# Tuning a minibinder against a Kuravirus HNH nuclease protein

The target, an HNH nuclease domain-containing protein from Kuravirus (possibly one domain of it): MIAKDVKSKIIHDFFEANFETGQVYWKVRRGTKIRAGDEAGCIDSLGRWKLCCQGFTFRRYQVIWCLKHGTFPETQIDHINRNPLDDRLSNLRLVTNEVNSWNKGLNSNNRSGVKGVYLSKGRYIANIFIQGKTLYLGTFDTLEEAAKCRQEKEQEHVSSI

The starting design, a 92-residue minibinder: SSELAEILMDFFEAALADLAERMRGEGKYIIELTISEKDFEEFFEEYSEQDVTRRAEEVMEDYNLSGTVNVIVKYGGQEITITVDFDNRFHQ

Co-folded model of the target and the binder:
Amino acid sequence: MIAKDVKSKIIHDFFEANFETGQVYWKVRRGTKIRAGDEAGCIDSLGRWKLCCQGFTFRRYQVIWCLKHGTFPETQIDHINRNPLDDRLSNLRLVTNEVNSWNKGLNSNNRSGVKGVYLSKGRYIANIFIQGKTLYLGTFDTLEEAAKCRQEKEQEHVSSI
Amino acid sequence: SSELAEILMDFFEAALADLAERMRGEGKYIIELTISEKDFEEFFEEYSEQDVTRRAEEVMEDYNLSGTVNVIVKYGGQEITITVDFDNRFHQ
């Protein structure tokens, strides 16, 4: 039995959901402290909902998705409004190549138009990936300055090979 | 102001998101940051090493990734390294 089938079975056996609120509840009693109908989960140190059952830890949005679609998600799920505590089904989507690019925080090409340059707080961050390292090149007031810095670093690397 | 600190945290997030595309084969990656002592002090007045670690784990979890990231911060000829080991199979 592969891991996704085990997780899906546990989720369907032990949890039920309100898809409109994003809340998950225990379907069954668990020991002496958890009764059927009790809300499941807690917010962990990362500020995200988690649920523990049968030795597995689940993200609440994974449970919501699994209960709706019948299988444990193997691809990443994204919050449309970018609020990780808002697990309403209507706020969840599978990550696609287009969506993945949008949701990587600072999108390298879609917002600045320049590879390796990111807009943040009205300023431009330049970075570059060279030989297994992502290097911070600086933060600049203009796109042109950031792009020039990155281009110069890229040329320096090519020359040193 | 903490604007600089937020910008540098955005850099960490962008670097980690870029690693999501590169870690498809699972790997060990380095994020390297060289900043002034002033910028280092301003960042770590606002955030802790644990905040950097937490942000890295959040990105790796969201992208269903596993691996090791070393965040190397160089400042004024000094250096610290924050090591993040995350295996999503045990944190799902």
């Amino acid at each position: 039995m592969i891991a996704k089938d085990v997780k899906s079975k546990i989720i369907h056996d032990f949890f039920e959901a309100n898809f409109e609120t994003g809340q998950v509840y225990w379907k069954v009693r668990r020991g002496t402290k958890i009764r059927a109908g009790d809300e499941a989960g807690c917010i962990d140190s990362l500020g995200r909902w988690k649920l523990c059952c049968q030795g597995f830890t689940f993200r609440r949005y994974q449970v919501i998705w699994c209960l709706k679609h019948g299988t444990f998600p193997e691809t990443q799920i994204d919050h449309i409004n970018r609020n990780p505590l808002d697990d309403r089904l209507s706020n969840l989507r599978l990550v696609t190549n287009e969506v993945n690019s949008w949701n990587k925080g600072l999108n390298s090409n879609n917002r600045s138009g320049v590879k390796g340059v990111y807009l943040s707080k009205g300023r431009y961050i330049a970075n570059i990936f060279i030989q297994g390292k992502t290097l911070y090149l600086g933060t600049f007031d203009t796109l042109e300055e950031a792009a020039k810095c990155r281009q110069e670093k890229e040329q320096e690397h090519v020359s040193s090979i | 102001s903490s604007e600089l600190a937020e910008i540098l945290m955005d850099f960490f997030e962008a670097a980690l998101a870029d690693l999501a595309e590169r870690m498809r084969g699972e790997g060990k990656y380095i994020i390297e940051l060289t900043i002034s002592e002033k910028d280092f002090e301003e960042f770590f007045e606002e955030y802790s090493e644990q905040d950097v670690t937490r942000r890295a784990e959040e990105v790796m979890e969201d992208y269903n990734l596993s691996g090791t990231v070393n965040v190397i911060v160089k400042y004024g000829g000094q250096e610290i390294t924050i090591t993040v080991d995350f295996d999503n199979r045990f944190h799902q």

The site centered on the target's strands. The binder's first helix lay across target residues Y118, S120, I125 and Y136, near the loop residue K121. Its first strand paired with the target's backbone at T134 and Y136, while acidic residues on its third helix met the target's R48 and R59.

All structures and binding outcomes here were computed, and none was measured.

## The first helix and outlying positions

The first candidate, A14I in the first helix, was predicted to boost binding. Alanine had touched the target's Y118; isoleucine kept that contact and also reached L106 as the binder shifted. The larger hydrophobic side chain probably filled this space better. This became the best design so far.

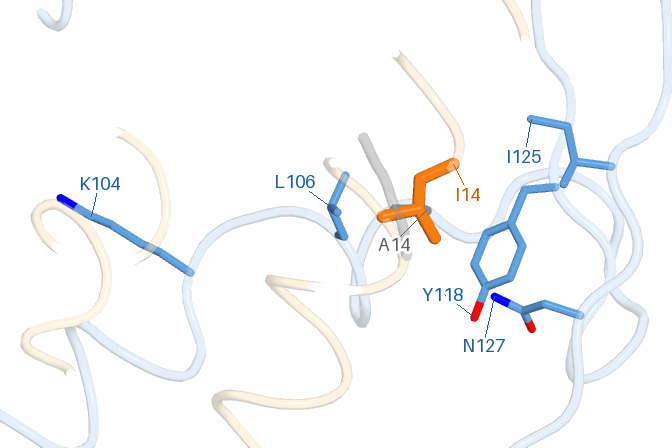
A14I near target L106, Y118 and I125, with the old side chain gray, the new one orange and target residues blue. In every panel, a dashed line is a polar contact in that particular model; the text goes by what most predictions agree on, which may be fewer bonds.

The predicted effect of I14G/R24G/Y63N was negative. G14 gave up the target's L106 and Y118, loop residue 24 lost W102, and third-helix residue 63 only grazed K104, whose backbone it had hydrogen-bonded. The binder moved and found other contacts, which apparently did not compensate. No single mutation could be blamed.

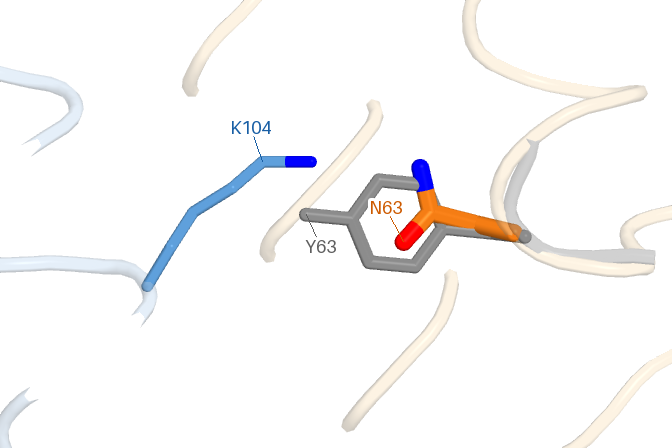
Y63N beside target K104.

F90Y, in the binder's tail, left predicted binding about the same. Phenylalanine had only brushed the target's A3, and tyrosine found no lasting partner for its hydroxyl.

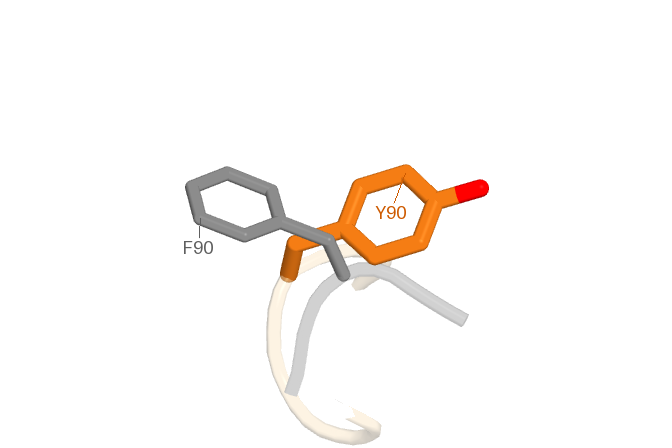
F90Y, with no target residue close enough to draw.

Back on the first helix, E13Y made little predicted difference. Glutamate had skimmed the target's L46 and L106. In a shifted pose, tyrosine lay against Q76, V95, V99 and N103 and hydrogen-bonded to N103. The contacts do not explain why this brought no gain, and the mutation was set aside.

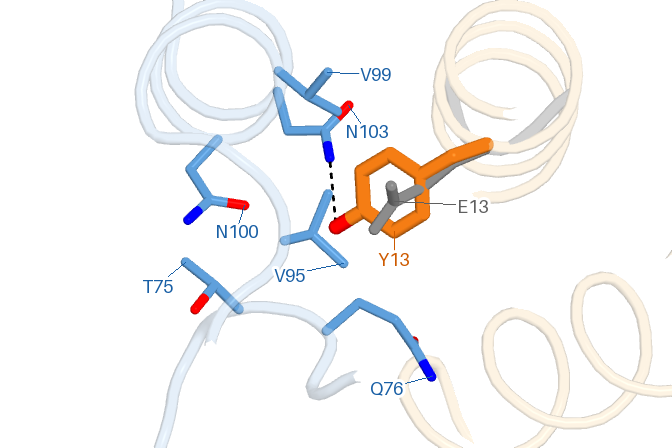
E13Y among target Q76, V95, V99 and N103.

I7T, in the same helix, was predicted to impair binding. Isoleucine had nestled among the target's K121, R123, I125 and T139, but threonine kept only I125 and T139. The binder's E3 also lost K121. Threonine was probably too small and polar to cover the patch.

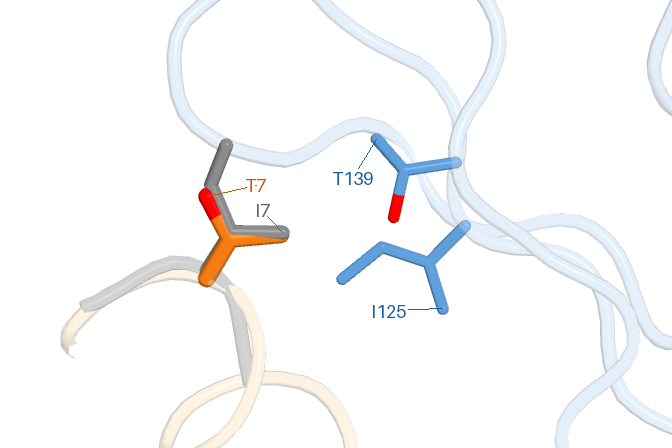
I7T beside target I125 and T139.

## The central patch and the binder's tail

For F11K/E32M/E61K, the predicted effect was strongly negative, and no reliable complex emerged. The binder's F11 had rested on the target's I125, N127, T134, L135 and Y136. Strand residue E32 had formed a salt bridge with target K133, and third-helix E61 a backbone hydrogen bond with Q76. Burying lysine in a largely hydrophobic patch is a plausible cause, though these mutations were not separated.

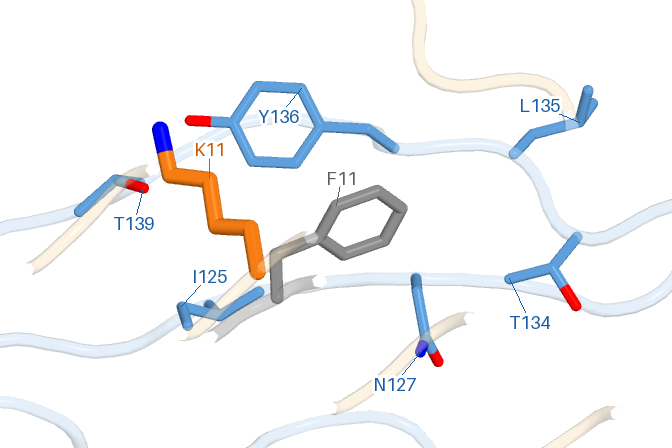
F11K laid onto the earlier pose, near target I125, N127, T134, L135 and Y136.

Predicted binding was essentially unchanged by R89M. Arginine at this tail position had no persistent partner, and methionine merely grazed the target's T57 after the binder shifted.

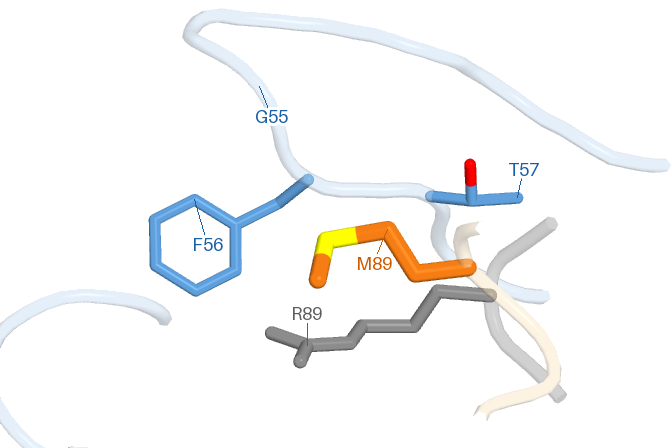
R89M near target G55, F56 and T57.

L8N/R54E/F90Y was predicted to diminish binding sharply, leaving the binder's placement uncertain. First-helix L8 had leaned on the target's Y136, while third-helix R54 had sat near the like-charged K50. Because F90Y alone was neutral, suspicion fell on the other mutations. Replacing a leucine against an aromatic ring with polar asparagine seems the likelier culprit, but it was not tested alone.

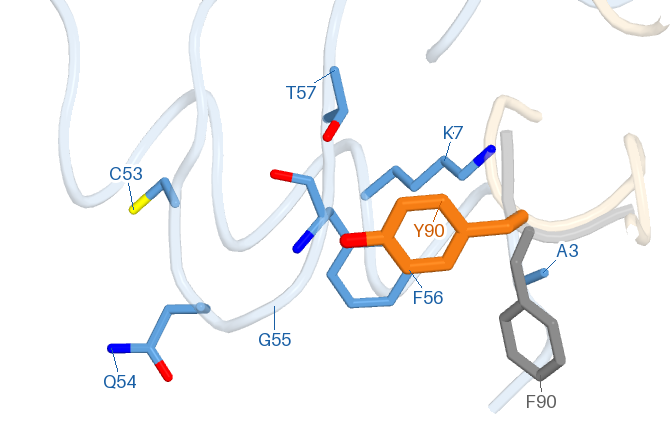
F90Y laid onto the earlier pose, near target A3, K7 and F56.

The tail mutation N88E had no clear predicted effect. Neither side chain held on to the target, although the binder moved and its F11 lost contact with target T134.

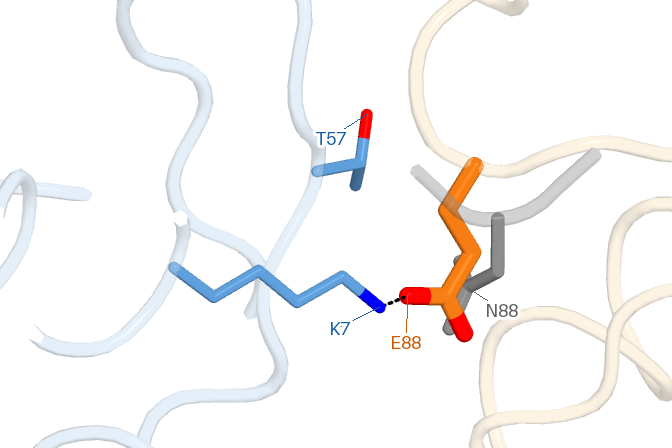
N88E near target K7 and T57.

With F90W, predicted binding stayed roughly level. Tryptophan, like phenylalanine, only brushed the target's A3, suggesting that this spot offered little for a ring to grip.

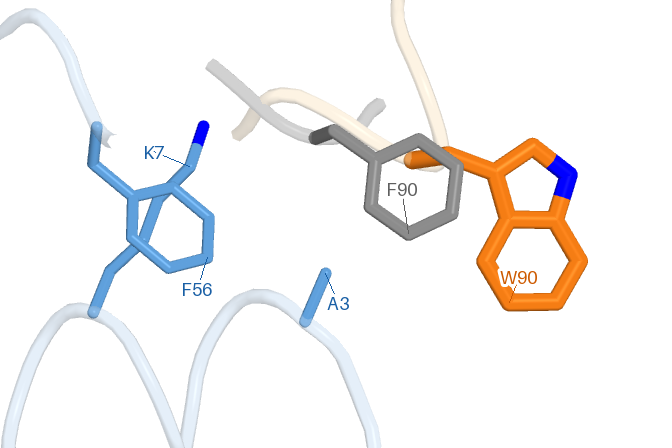
F90W near target A3, K7 and F56.

## Around the target's W102, S120 and K121

E13Y/I30E/E58D was predicted to improve binding. The binder's Y13 settled against the target's Q76, V99, W102 and N103, hydrogen-bonding to N103. Strand residue 30 kept its contact with target K133 and its backbone bond to T134. On the third helix, E58 had sat near the target's acidic D44, whereas D58 formed a salt bridge with R48.

The binder also shifted, bringing its D10 and I14 against target W102 and pairing its E46 with R82. Since E13Y alone had been neutral, the gain probably depended on the other mutations or on the combination. All three were carried forward in the new best design so far.

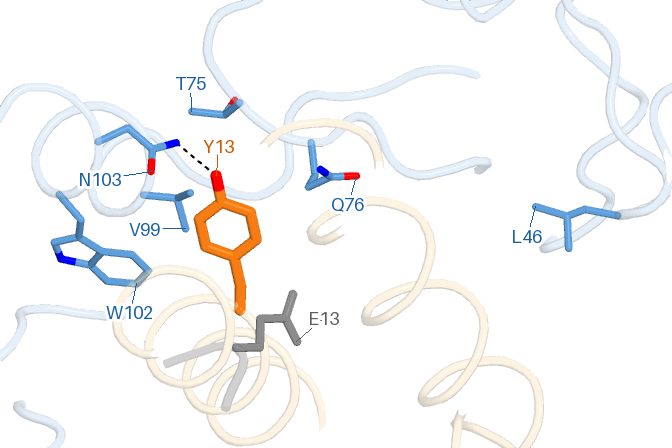
E13Y among target Q76, V99, W102 and N103.

D10E, in the first helix, had a strongly negative predicted effect. Aspartate had touched the target's W102, hydrogen-bonded to S120 and formed a salt bridge with K121. Glutamate only skimmed S120 and I125, and the binder's F11, Y13 and I14 each lost contact with part of the site as it moved. The charge was unchanged, so side-chain length appeared to matter.

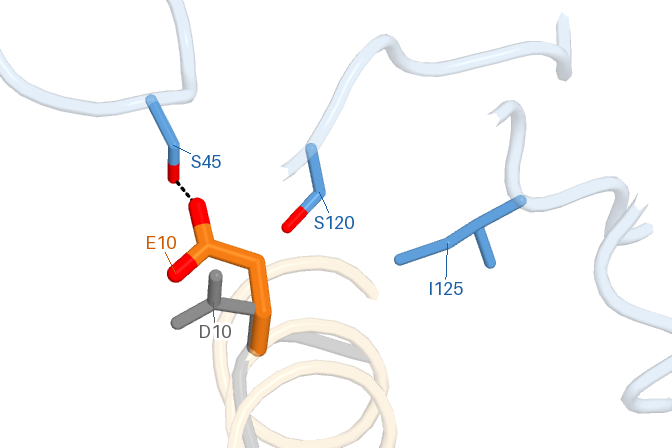
D10E near target S120 and I125.

One helical turn away, E6A was predicted to leave binding much as it was. Alanine still touched the target's K121, suggesting that the acid was dispensable here.

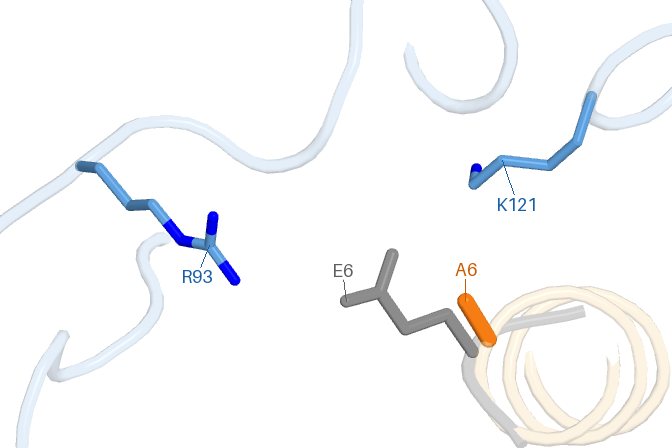
E6A near target R93 and K121.

The predicted effect of E41R, on the second helix, was neutral. Neither residue engaged the target, which probably explains why reversing the charge mattered so little.

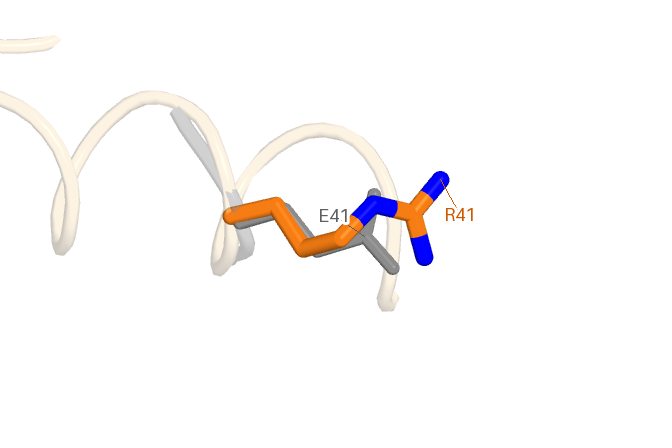
E41R, with no target residue close enough to draw.

D10Y was predicted to impair binding severely. Tyrosine lay against the target's V99, W102, S120 and I125 but lacked aspartate's hydrogen bond and salt bridge. The binder's E46 also lost target R82. As with D10E, a new salt bridge from binder E6 to target K121 did not make up the loss. Both results suggest that position 10 needed a short acid.

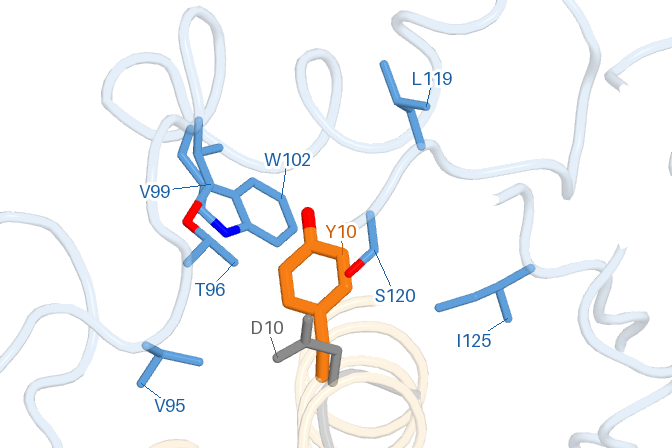
D10Y among target V99, W102, S120 and I125.

## The paired strands

E32I, in the binder's first strand, was predicted to boost binding. Isoleucine gave up glutamate's salt bridge with the target's K133 but kept the backbone bonds to T134 and Y136 and the contact with L135. Branched at its beta carbon, isoleucine suits strands and may be a better neighbor for leucine. Elsewhere, the binder's E61 gained a salt bridge with target R48, and its R54 no longer crowded that arginine. The mutation was kept.

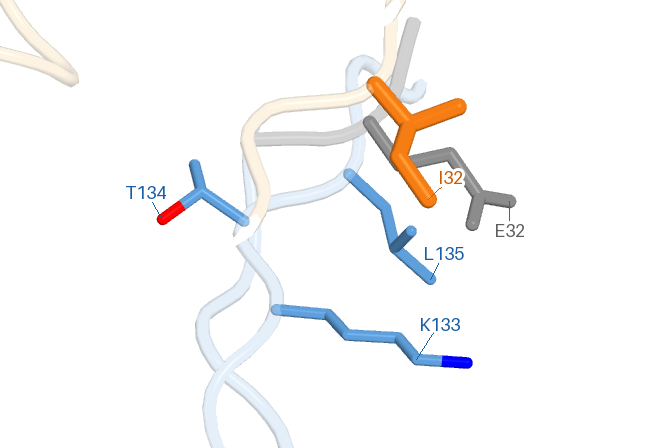
E32I beside target K133, T134 and L135.

## What this target wants

The best design overall carried E13Y/A14I/I30E/E32I/E58D. It was predicted to bind far better than the start, with a confidently modelled interface.

Its sequence: SSELAEILMDFFYIALADLAERMRGEGKYEIILTISEKDFEEFFEEYSEQDVTRRAEDVMEDYNLSGTVNVIVKYGGQEITITVDFDNRFHQ

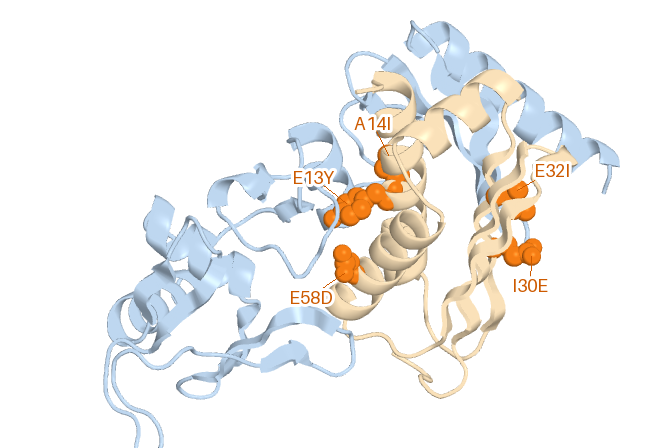
The final complex, with the target pale blue, the binder pale orange and side chains that differ from the start as orange spheres.

The predictions favor a hydrophobic face on the binder's first helix, with isoleucine at 7 against the target's I125 and T139, and isoleucine at 14 against W102 and Y118. L8 and F11 also look worth keeping near target Y136, though they were changed only in combinations. Position 10 favors aspartate, which reaches the target's S120 and K121.

Along the binder's strand, the predictions favor backbone pairing with a hydrophobic residue at 32 beside target L135. Y13 near the target's N103, E30 near K133 and D58 near R48 were favorable as a group.

The changes to avoid are a smaller, polar residue at binder position 7, a longer or bulkier one at 10, and probably charged or polar residues at 8 and 11. The substitutions tried at 6, 41 and 88 to 90 offered no predicted gain.